A helical minibinder against ribosomal protein bS6

We start with a 66-residue minibinder that lays two helices against its target, the small ribosomal subunit protein bS6. The structures and binding outcomes we discuss all come from computer prediction, and none is measured.

The target sequence: MRHYEIVLLVHPDQSEQVPAMLERYKTLVTAANGKVHRVEDWGRFQLAYMINKLAKAHYLCLNIECSKETLAEIETGFRFNDAVLRHLTVKRDKAETGPSAVMKRVEKEEARKSSQQETAA

The starting design: GEEEELYREARESLRRYKKAAEDSKNPESARTLLHIALVYIIYALGIKDPLPEFSYEALMKVLDEQ

The two are predicted to dock like this:
């Protein structure tokens, strides 16, 4: 078993498929006695350049513990899913359970918006 | 402080992504790295765009000058 971090770029108009897609990957991991340590939904962000005439993607970050064989199965799923535009897989040396730097900023911005709405009312 | 820690975390994450992209020897991975780097620079670090160009070297220079 090894630790992996996978960043997924998903077609921005296919965000409704994200929950089912994530459940499929989680099931592949857990069925093979792995663990899903963290799942982050970063939201939609601008691409550095266009992919298939798309200017944005829906970004997800998965931190999993699984075998190389299970990882290969998951990555094969990316290639056969037209909603998955790109991915990058990083081997990690430990489980990552706390929020990423991106997710910390996303959460901080959501908290700021909620506070502003409360004071504006 | 908190912002300084976010910078450190973001730089460390991007270095891991860069190494993973280089180790894959897949040109698609290098292109994917650019998209991830943009998210880290603009959103995790709050550095405003536009960058003059979206190249990995330009994006990492912004991070290294932090």

On the binder's first helix, Tyr17 rests on the target's strands and hydrogen-bonds to target Glu5. The second helix supplies most of the interface. Its Ile36, Val39, Tyr40 and Tyr43 cover a largely nonpolar surface that includes target Val7, Trp42, Phe45, Leu88 and Val102, while its His35 meets the target loop around Ala48. Each step modifies the working design, meaning the best so far. Substitutions are always in the binder, and target residues are identified as such.

1. We begin with glutamate in place of Arg31, asparagine in place of His35 and tyrosine in place of Phe54. Arg31 touches target Tyr49, His35 nestles between that target loop and target Leu9 and Tyr59, and Phe54, in a binder loop, touches target Ala48. In our computational screen, the combination is predicted to strengthen binding, and it becomes the working design. Glu31 meets target Ile51 and forms a salt bridge with target Arg86. Asn35 covers less surface but keeps histidine's hydrogen bond to the backbone of target Ala48, and Tyr54 adds a backbone hydrogen bond with target Tyr49. Better polar pairing may explain the gain, though we cannot credit any one substitution.

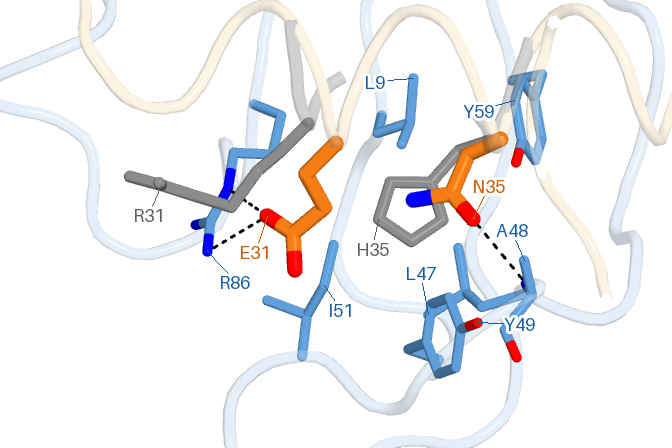
Asparagine in place of His35 and glutamate in place of Arg31 near target Ala48, Tyr49 and Arg86, with old side chains gray, new ones orange and target residues blue. Each close-up shows one of several predicted models, with close polar atoms joined by dashes; the text goes by what most predictions agree on, which may be fewer bonds.

2. Next come glycine in place of Thr32 and lysine in place of Tyr43, both on the second helix. Thr32 leans on target Arg86, and Tyr43 on target Phe45. Honestly, this mutant looks like a setback in the prediction, and we leave it behind. Lys43 reaches target Phe45, Val102, Arg105 and Val106, but Gly32 has no lasting partner. Glycine may loosen the helix, and losing the aromatic ring may also cost something.

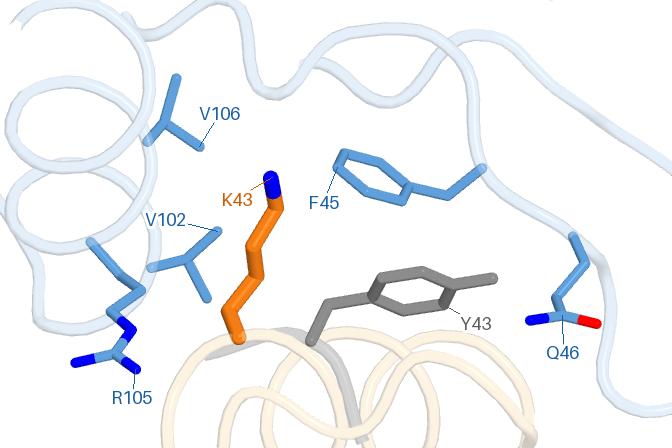
Lysine in place of Tyr43, with target Phe45, Val102, Arg105 and Val106.

3. Now we have methionine in place of Ala21, valine in place of Ile36 and alanine in place of Val39. Ala21, on the first helix, grazes target Leu88. Ile36 sits on target Val7 and Leu88, and Val39 on target Phe45, Tyr59 and Val102. Set against the working design, this variant is predicted to be a far weaker binder and is dropped. Met21 finds no steady contact, Val36 loses target Leu88, and Ala39 loses target Val102. The shorter side chains probably leave the nonpolar center underfilled, although methionine could share the blame.

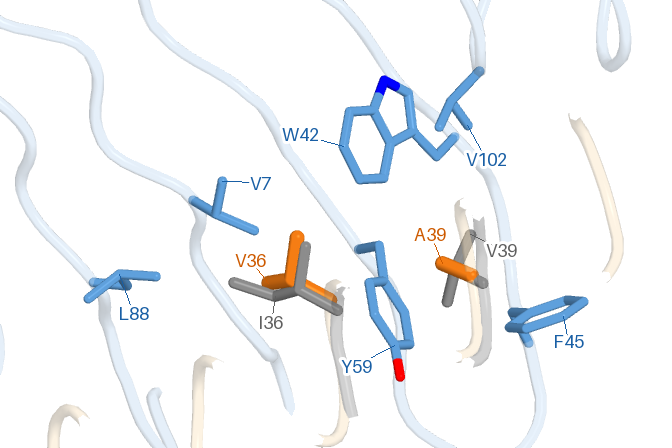
Alanine in place of Val39 and valine in place of Ile36, with target Val7, Phe45, Tyr59, Leu88 and Val102.

4. Consider glycine in place of Ala44, late in the second helix. The alanine touches target Val102 and makes a backbone hydrogen bond with target Arg105. Predicted affinity comes out at about parity, so the working design keeps alanine. Gly44 only brushes those residues, which suggests that these contacts contribute little here.

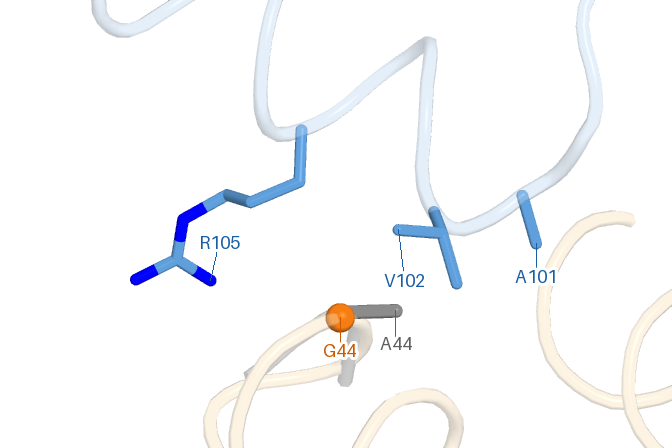
Glycine in place of Ala44, beside target Ala101, Val102 and Arg105.

5. This step puts isoleucine in place of Glu9, histidine in place of Glu31 and tyrosine in place of Leu45. Glu9, on the first helix, forms a salt bridge with target Lys104, Glu31 forms one with target Arg86, and Leu45 skims target Arg105. The modeled complex suggests looser binding, and the working design stands. Ile9 hardly reaches target Ala101, His31 lies against target Tyr49, and Tyr45 holds nothing steadily. Losing those salt bridges is a plausible cost, even though binder Glu3 gains others with target Arg105 and Lys108.

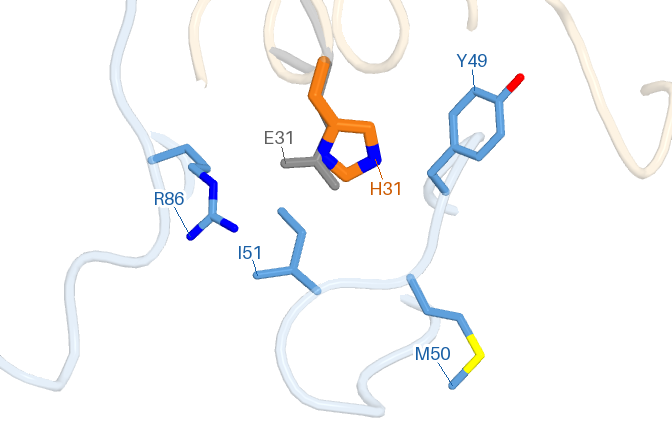
Histidine in place of Glu31, with target Tyr49, Ile51 and Arg86.

6. A single change is made to the second helix: isoleucine in place of Leu34, which contacts target Ala48 and Tyr49. The computed outcome for binding is essentially no change, so leucine stays. Ile34 keeps target Tyr49 and gives up target Ala48. In this setting, two nonpolar side chains of equal size seem to serve about equally.

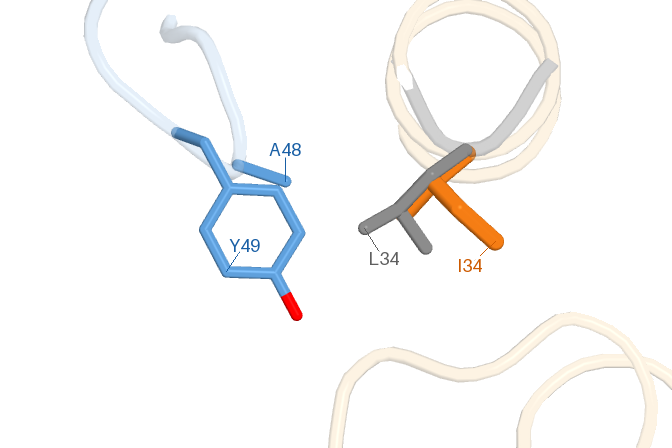
Isoleucine in place of Leu34, beside target Ala48 and Tyr49.

7. Here is glycine in place of Thr32 on its own, removing the side chain that rests on target Arg86. Our screen predicts weaker binding, and we keep threonine. Gly32 again has no stable contact, although binder Glu31 and Asn35 pick up some nearby. This time the loss belongs to glycine, perhaps because it makes the helix more flexible or leaves a gap at the interface.

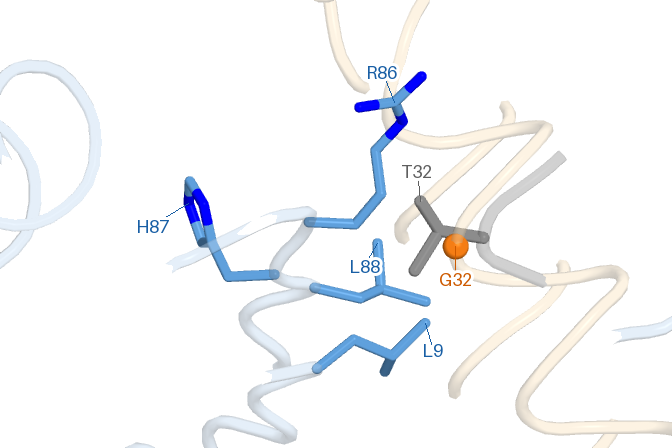
Glycine in place of Thr32, with target Leu9, Arg86, His87 and Leu88.

8. Now glycine in place of Thr32 comes with phenylalanine in place of Ile42. Thr32 touches target Arg86, whereas Ile42, farther along the helix, has no regular partner. Frankly, the modeled mutant looks like a move backward, and neither substitution is kept. Phe42 reaches target Phe45, but Gly32 is unengaged, and binder Tyr40 and Ala44 lose contacts with the target's helix. The added ring apparently cannot make up for the glycine.

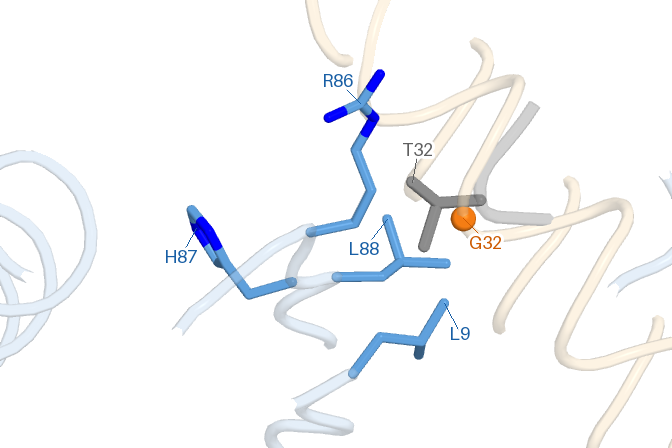
Glycine in place of Thr32, near target Arg86, His87 and Leu88.

9. We move to the loop after the second helix, with methionine in place of both Asp49 and Pro52. Neither original residue touches the target consistently. Compared with the working design, this variant is predicted to be a stronger binder, and we carry both methionines forward. They make no steady target contact either, so the contacts do not explain the gain.

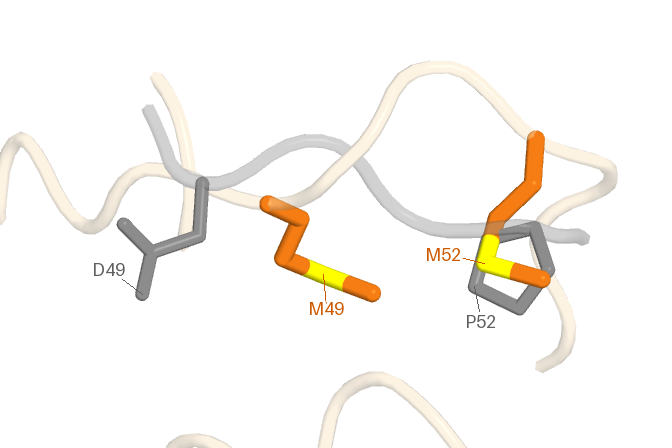
Methionine in place of Asp49 and of Pro52, with no target residue close enough to draw.

10. Take leucine in place of Thr32, valine in place of Ile41 and asparagine in place of Tyr43. Thr32 meets target Arg86, Ile41 has no settled partner, and Tyr43 now lies against target Phe45 and Arg105. The variant shows a loss of predicted affinity and is set aside. Leu32 spreads over target Leu9, Arg86, His87 and Leu88, Val41 stays unengaged, and Asn43 keeps only target Phe45. Losing tyrosine's broad ring may outweigh leucine's new contacts, but their effects are not separated.

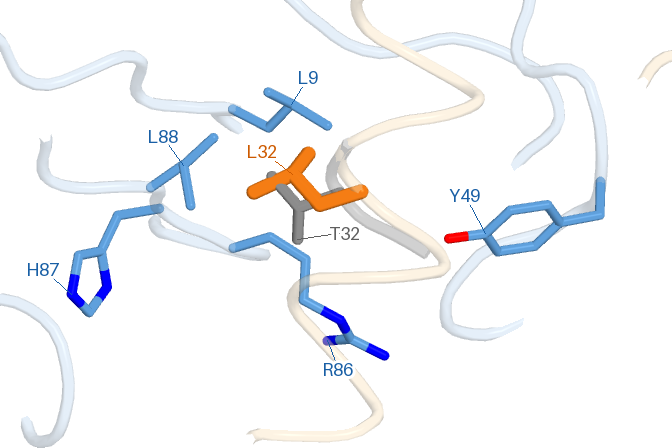
Leucine in place of Thr32, with target Leu9, Arg86, His87 and Leu88.

11. We next see phenylalanine in place of Ile42, asparagine in place of Tyr43 and lysine in place of Leu51, a loop residue. Of the originals, only Tyr43 steadily touches the target, at Phe45 and Arg105. The modeled complex points to looser binding, so nothing is carried forward. Phe42 and Lys51 find no lasting partners, and Asn43 again loses target Arg105. This repetition casts suspicion on the small, polar asparagine without isolating it.

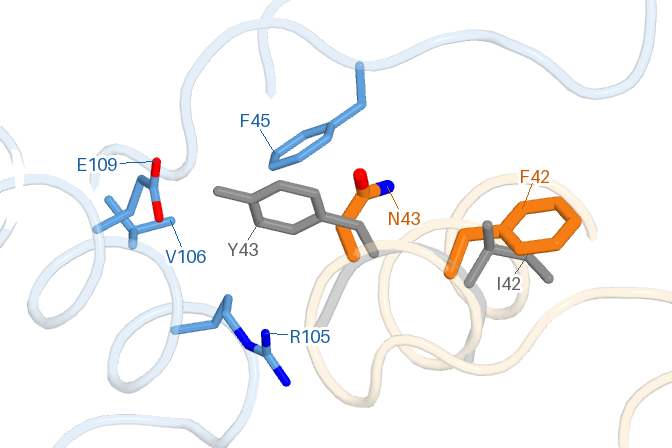
Asparagine in place of Tyr43 and phenylalanine in place of Ile42, with target Phe45, Arg105, Val106 and Glu109.

12. Two changes are made: glycine in place of Ala44, which touches target Val102, and threonine in place of Ser55, a loop residue without a steady contact. The predicted outcome is a decline, and the working design is unchanged. Gly44 just grazes target Arg105, and Thr55 gains no partner. Glycine alone is neutral in step 4, so the cost may come from threonine, the pairing or the newer loop sequence.

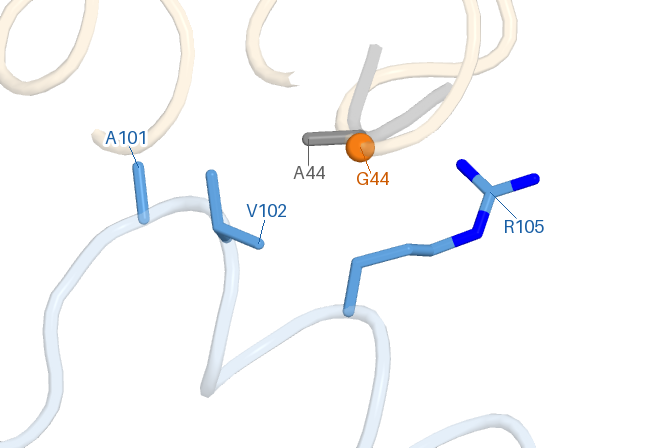
Glycine in place of Ala44, with target Ala101, Val102 and Arg105.

13. We return to isoleucine in place of Leu34, now with the loop methionines present. The leucine still contacts target Ala48 and Tyr49. In our screen, the substitution is predicted to strengthen binding, and it joins the working design. Ile34 again touches only target Tyr49, but the contacts around it shift. Binder Asn35 gains a hydrogen bond to that tyrosine's backbone, Glu31 trades its salt bridge for contact with the same tyrosine, and Ala20 reaches target Leu88. A subtly different seating may be responsible, and the contrast with step 6 suggests that the surrounding sequence matters.

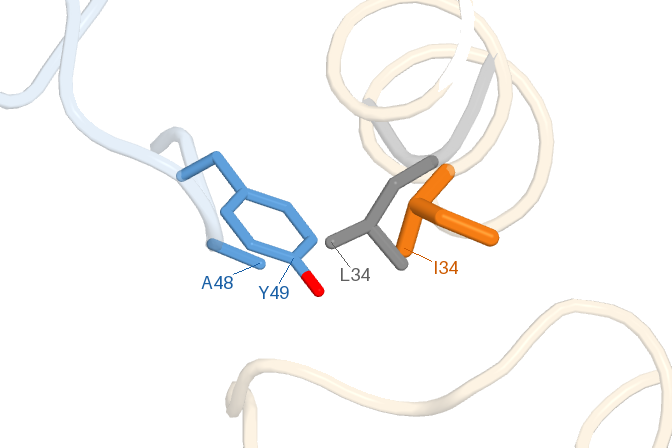
Isoleucine in place of Leu34, with target Ala48 and Tyr49.

14. Now we put tryptophan in place of both Glu28 and Leu51. Glu28, early in the second helix, touches target Arg86, and Leu51 by now lies along target Gln46, Leu47 and Ala48. Honestly, the prediction looks like a setback, and we keep neither. Trp28 still meets target Arg86, but Trp51 loses leucine's hold on the target. The bulky ring may not fit where leucine does.

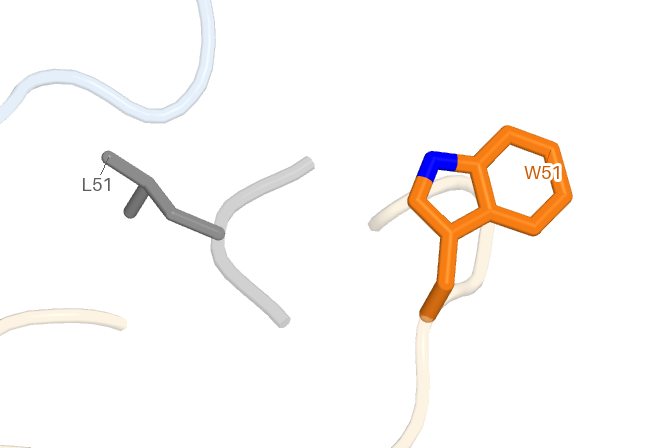
Tryptophan in place of Leu51, with the old binder laid onto the new pose and no target residue close enough to draw.

15. Next are threonine in place of Ile36 and glutamate in place of Tyr40. Ile36 covers target Val7 and Leu88, while Tyr40 covers target Trp42, Ala101 and Val102. Set against the working design, the variant is expected to bind far more weakly and is discarded. Thr36 merely brushes target Tyr59, and Glu40 has no stable contact. Polar and charged groups are costly to bury, so they probably suit this nonpolar surface poorly.

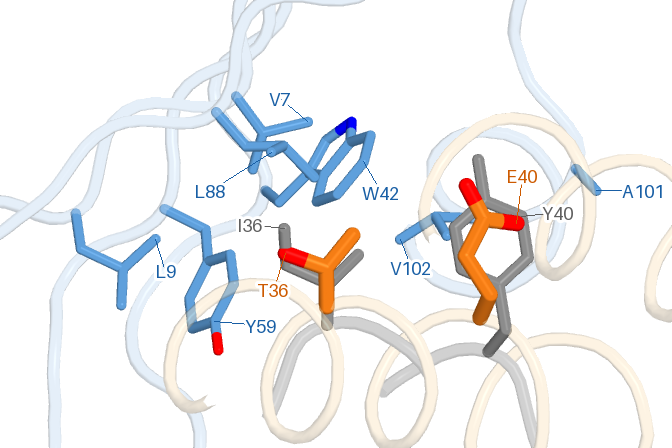
Threonine in place of Ile36 and glutamate in place of Tyr40, with target Val7, Trp42, Tyr59, Leu88 and Val102.

16. This step brings valine in place of Ile34, arginine in place of Tyr43 and isoleucine in place of Leu51. Ile34 touches target Tyr49, Tyr43 spans target Phe45, Arg105 and Val106, and Leu51 lines target Gln46 through Ala48. Predicted affinity falls, so the working design stands. Val34 keeps its partner, while Ile51 disengages. Arg43 retains target Phe45, hydrogen-bonds to the backbone of target Trp42 and forms a salt bridge with target Glu109. These polar links may not repay the lost packing.

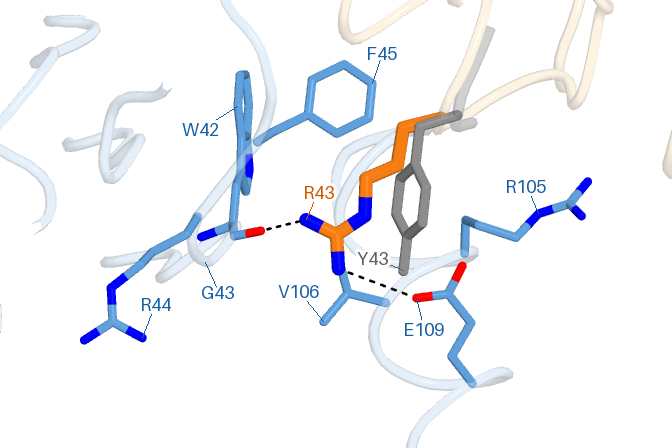
Arginine in place of Tyr43, with target Trp42, Phe45, Arg105, Val106 and Glu109.

17. Here we have histidine in place of Asn35, restoring the starting residue, and glycine in place of Ala44. Asn35 hydrogen-bonds with target Ala48, Tyr49 and Tyr59, and Ala44 touches target Ala101 and Val102. The modeled complex suggests much looser binding, and we drop the pair. His35 presses broadly on the target loop but, of those bonds, keeps only the one to target Ala48. Gly44 makes only glancing contact. Asparagine's compact amide probably fits this loop better, though glycine may contribute to the loss.

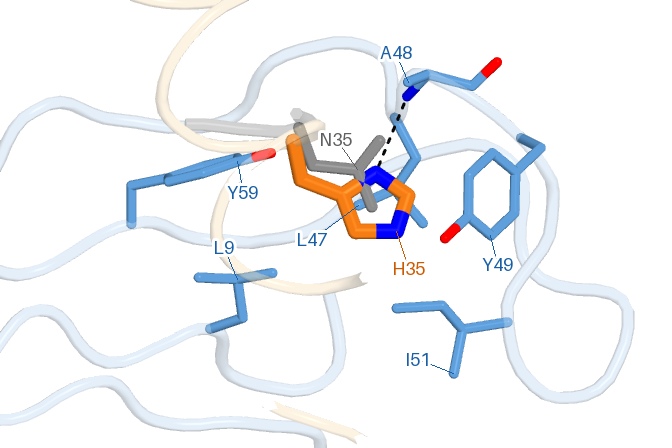
Histidine in place of Asn35, with target Leu47, Ala48, Tyr49, Ile51 and Tyr59.

18. One change is made: valine in place of Ile34, which rests against target Tyr49. The computed outcome is about the same binding, and isoleucine stays. Val34 preserves the contact, and binder Tyr54 regains a backbone hydrogen bond with target Tyr49. A smaller branched side chain seems sufficient, which points to positions 43 and 51 for the loss in step 16.

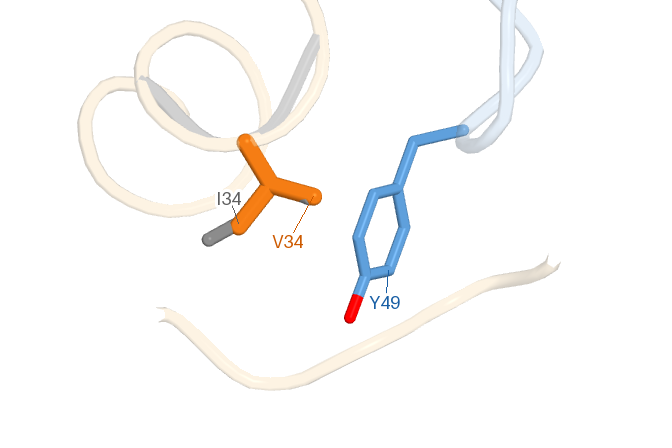
Valine in place of Ile34, beside target Tyr49.

The best design overall is the one from step 13, carrying Glu31, Ile34, Asn35, Met49, Met52 and Tyr54. It is predicted to bind far better than the starting design, and its interface is modeled with confidence.

The final design: GEEEELYREARESLRRYKKAAEDSKNPESAETLINIALVYIIYALGIKMPLMEYSYEALMKVLDEQ

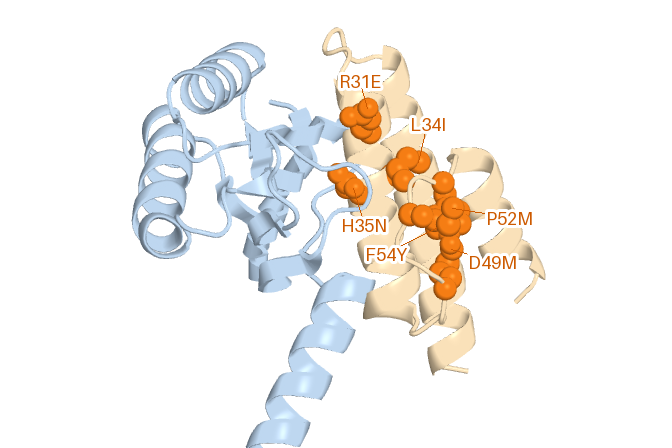
The whole final complex, with the target pale blue, the binder pale orange and the side chains that differ from the start as orange spheres.

So what does this target want? The predictions favor a well-filled nonpolar center, with binder Ile36, Val39 and Tyr40 covering target Val7, Trp42, Phe45, Leu88 and Val102, and the ring of binder Tyr43 alongside. At the target loop around Ala48 and Tyr49, they favor a compact hydrogen-bonding asparagine at binder position 35, isoleucine or valine at 34, and leucine at 51. Binder Tyr17 and Ala20 sit on the target's strands in both the starting and final designs, but are never varied. Glu31 and Tyr54 are favored only as part of a group, and the loop methionines for reasons the contacts do not reveal.

The predictions disfavor glycine at binder position 32. On the less direct evidence of combined substitutions, they also disfavor smaller or more polar residues in the nonpolar center, histidine at 35, and replacing Tyr43 or Leu51, even when the variant gains new contacts.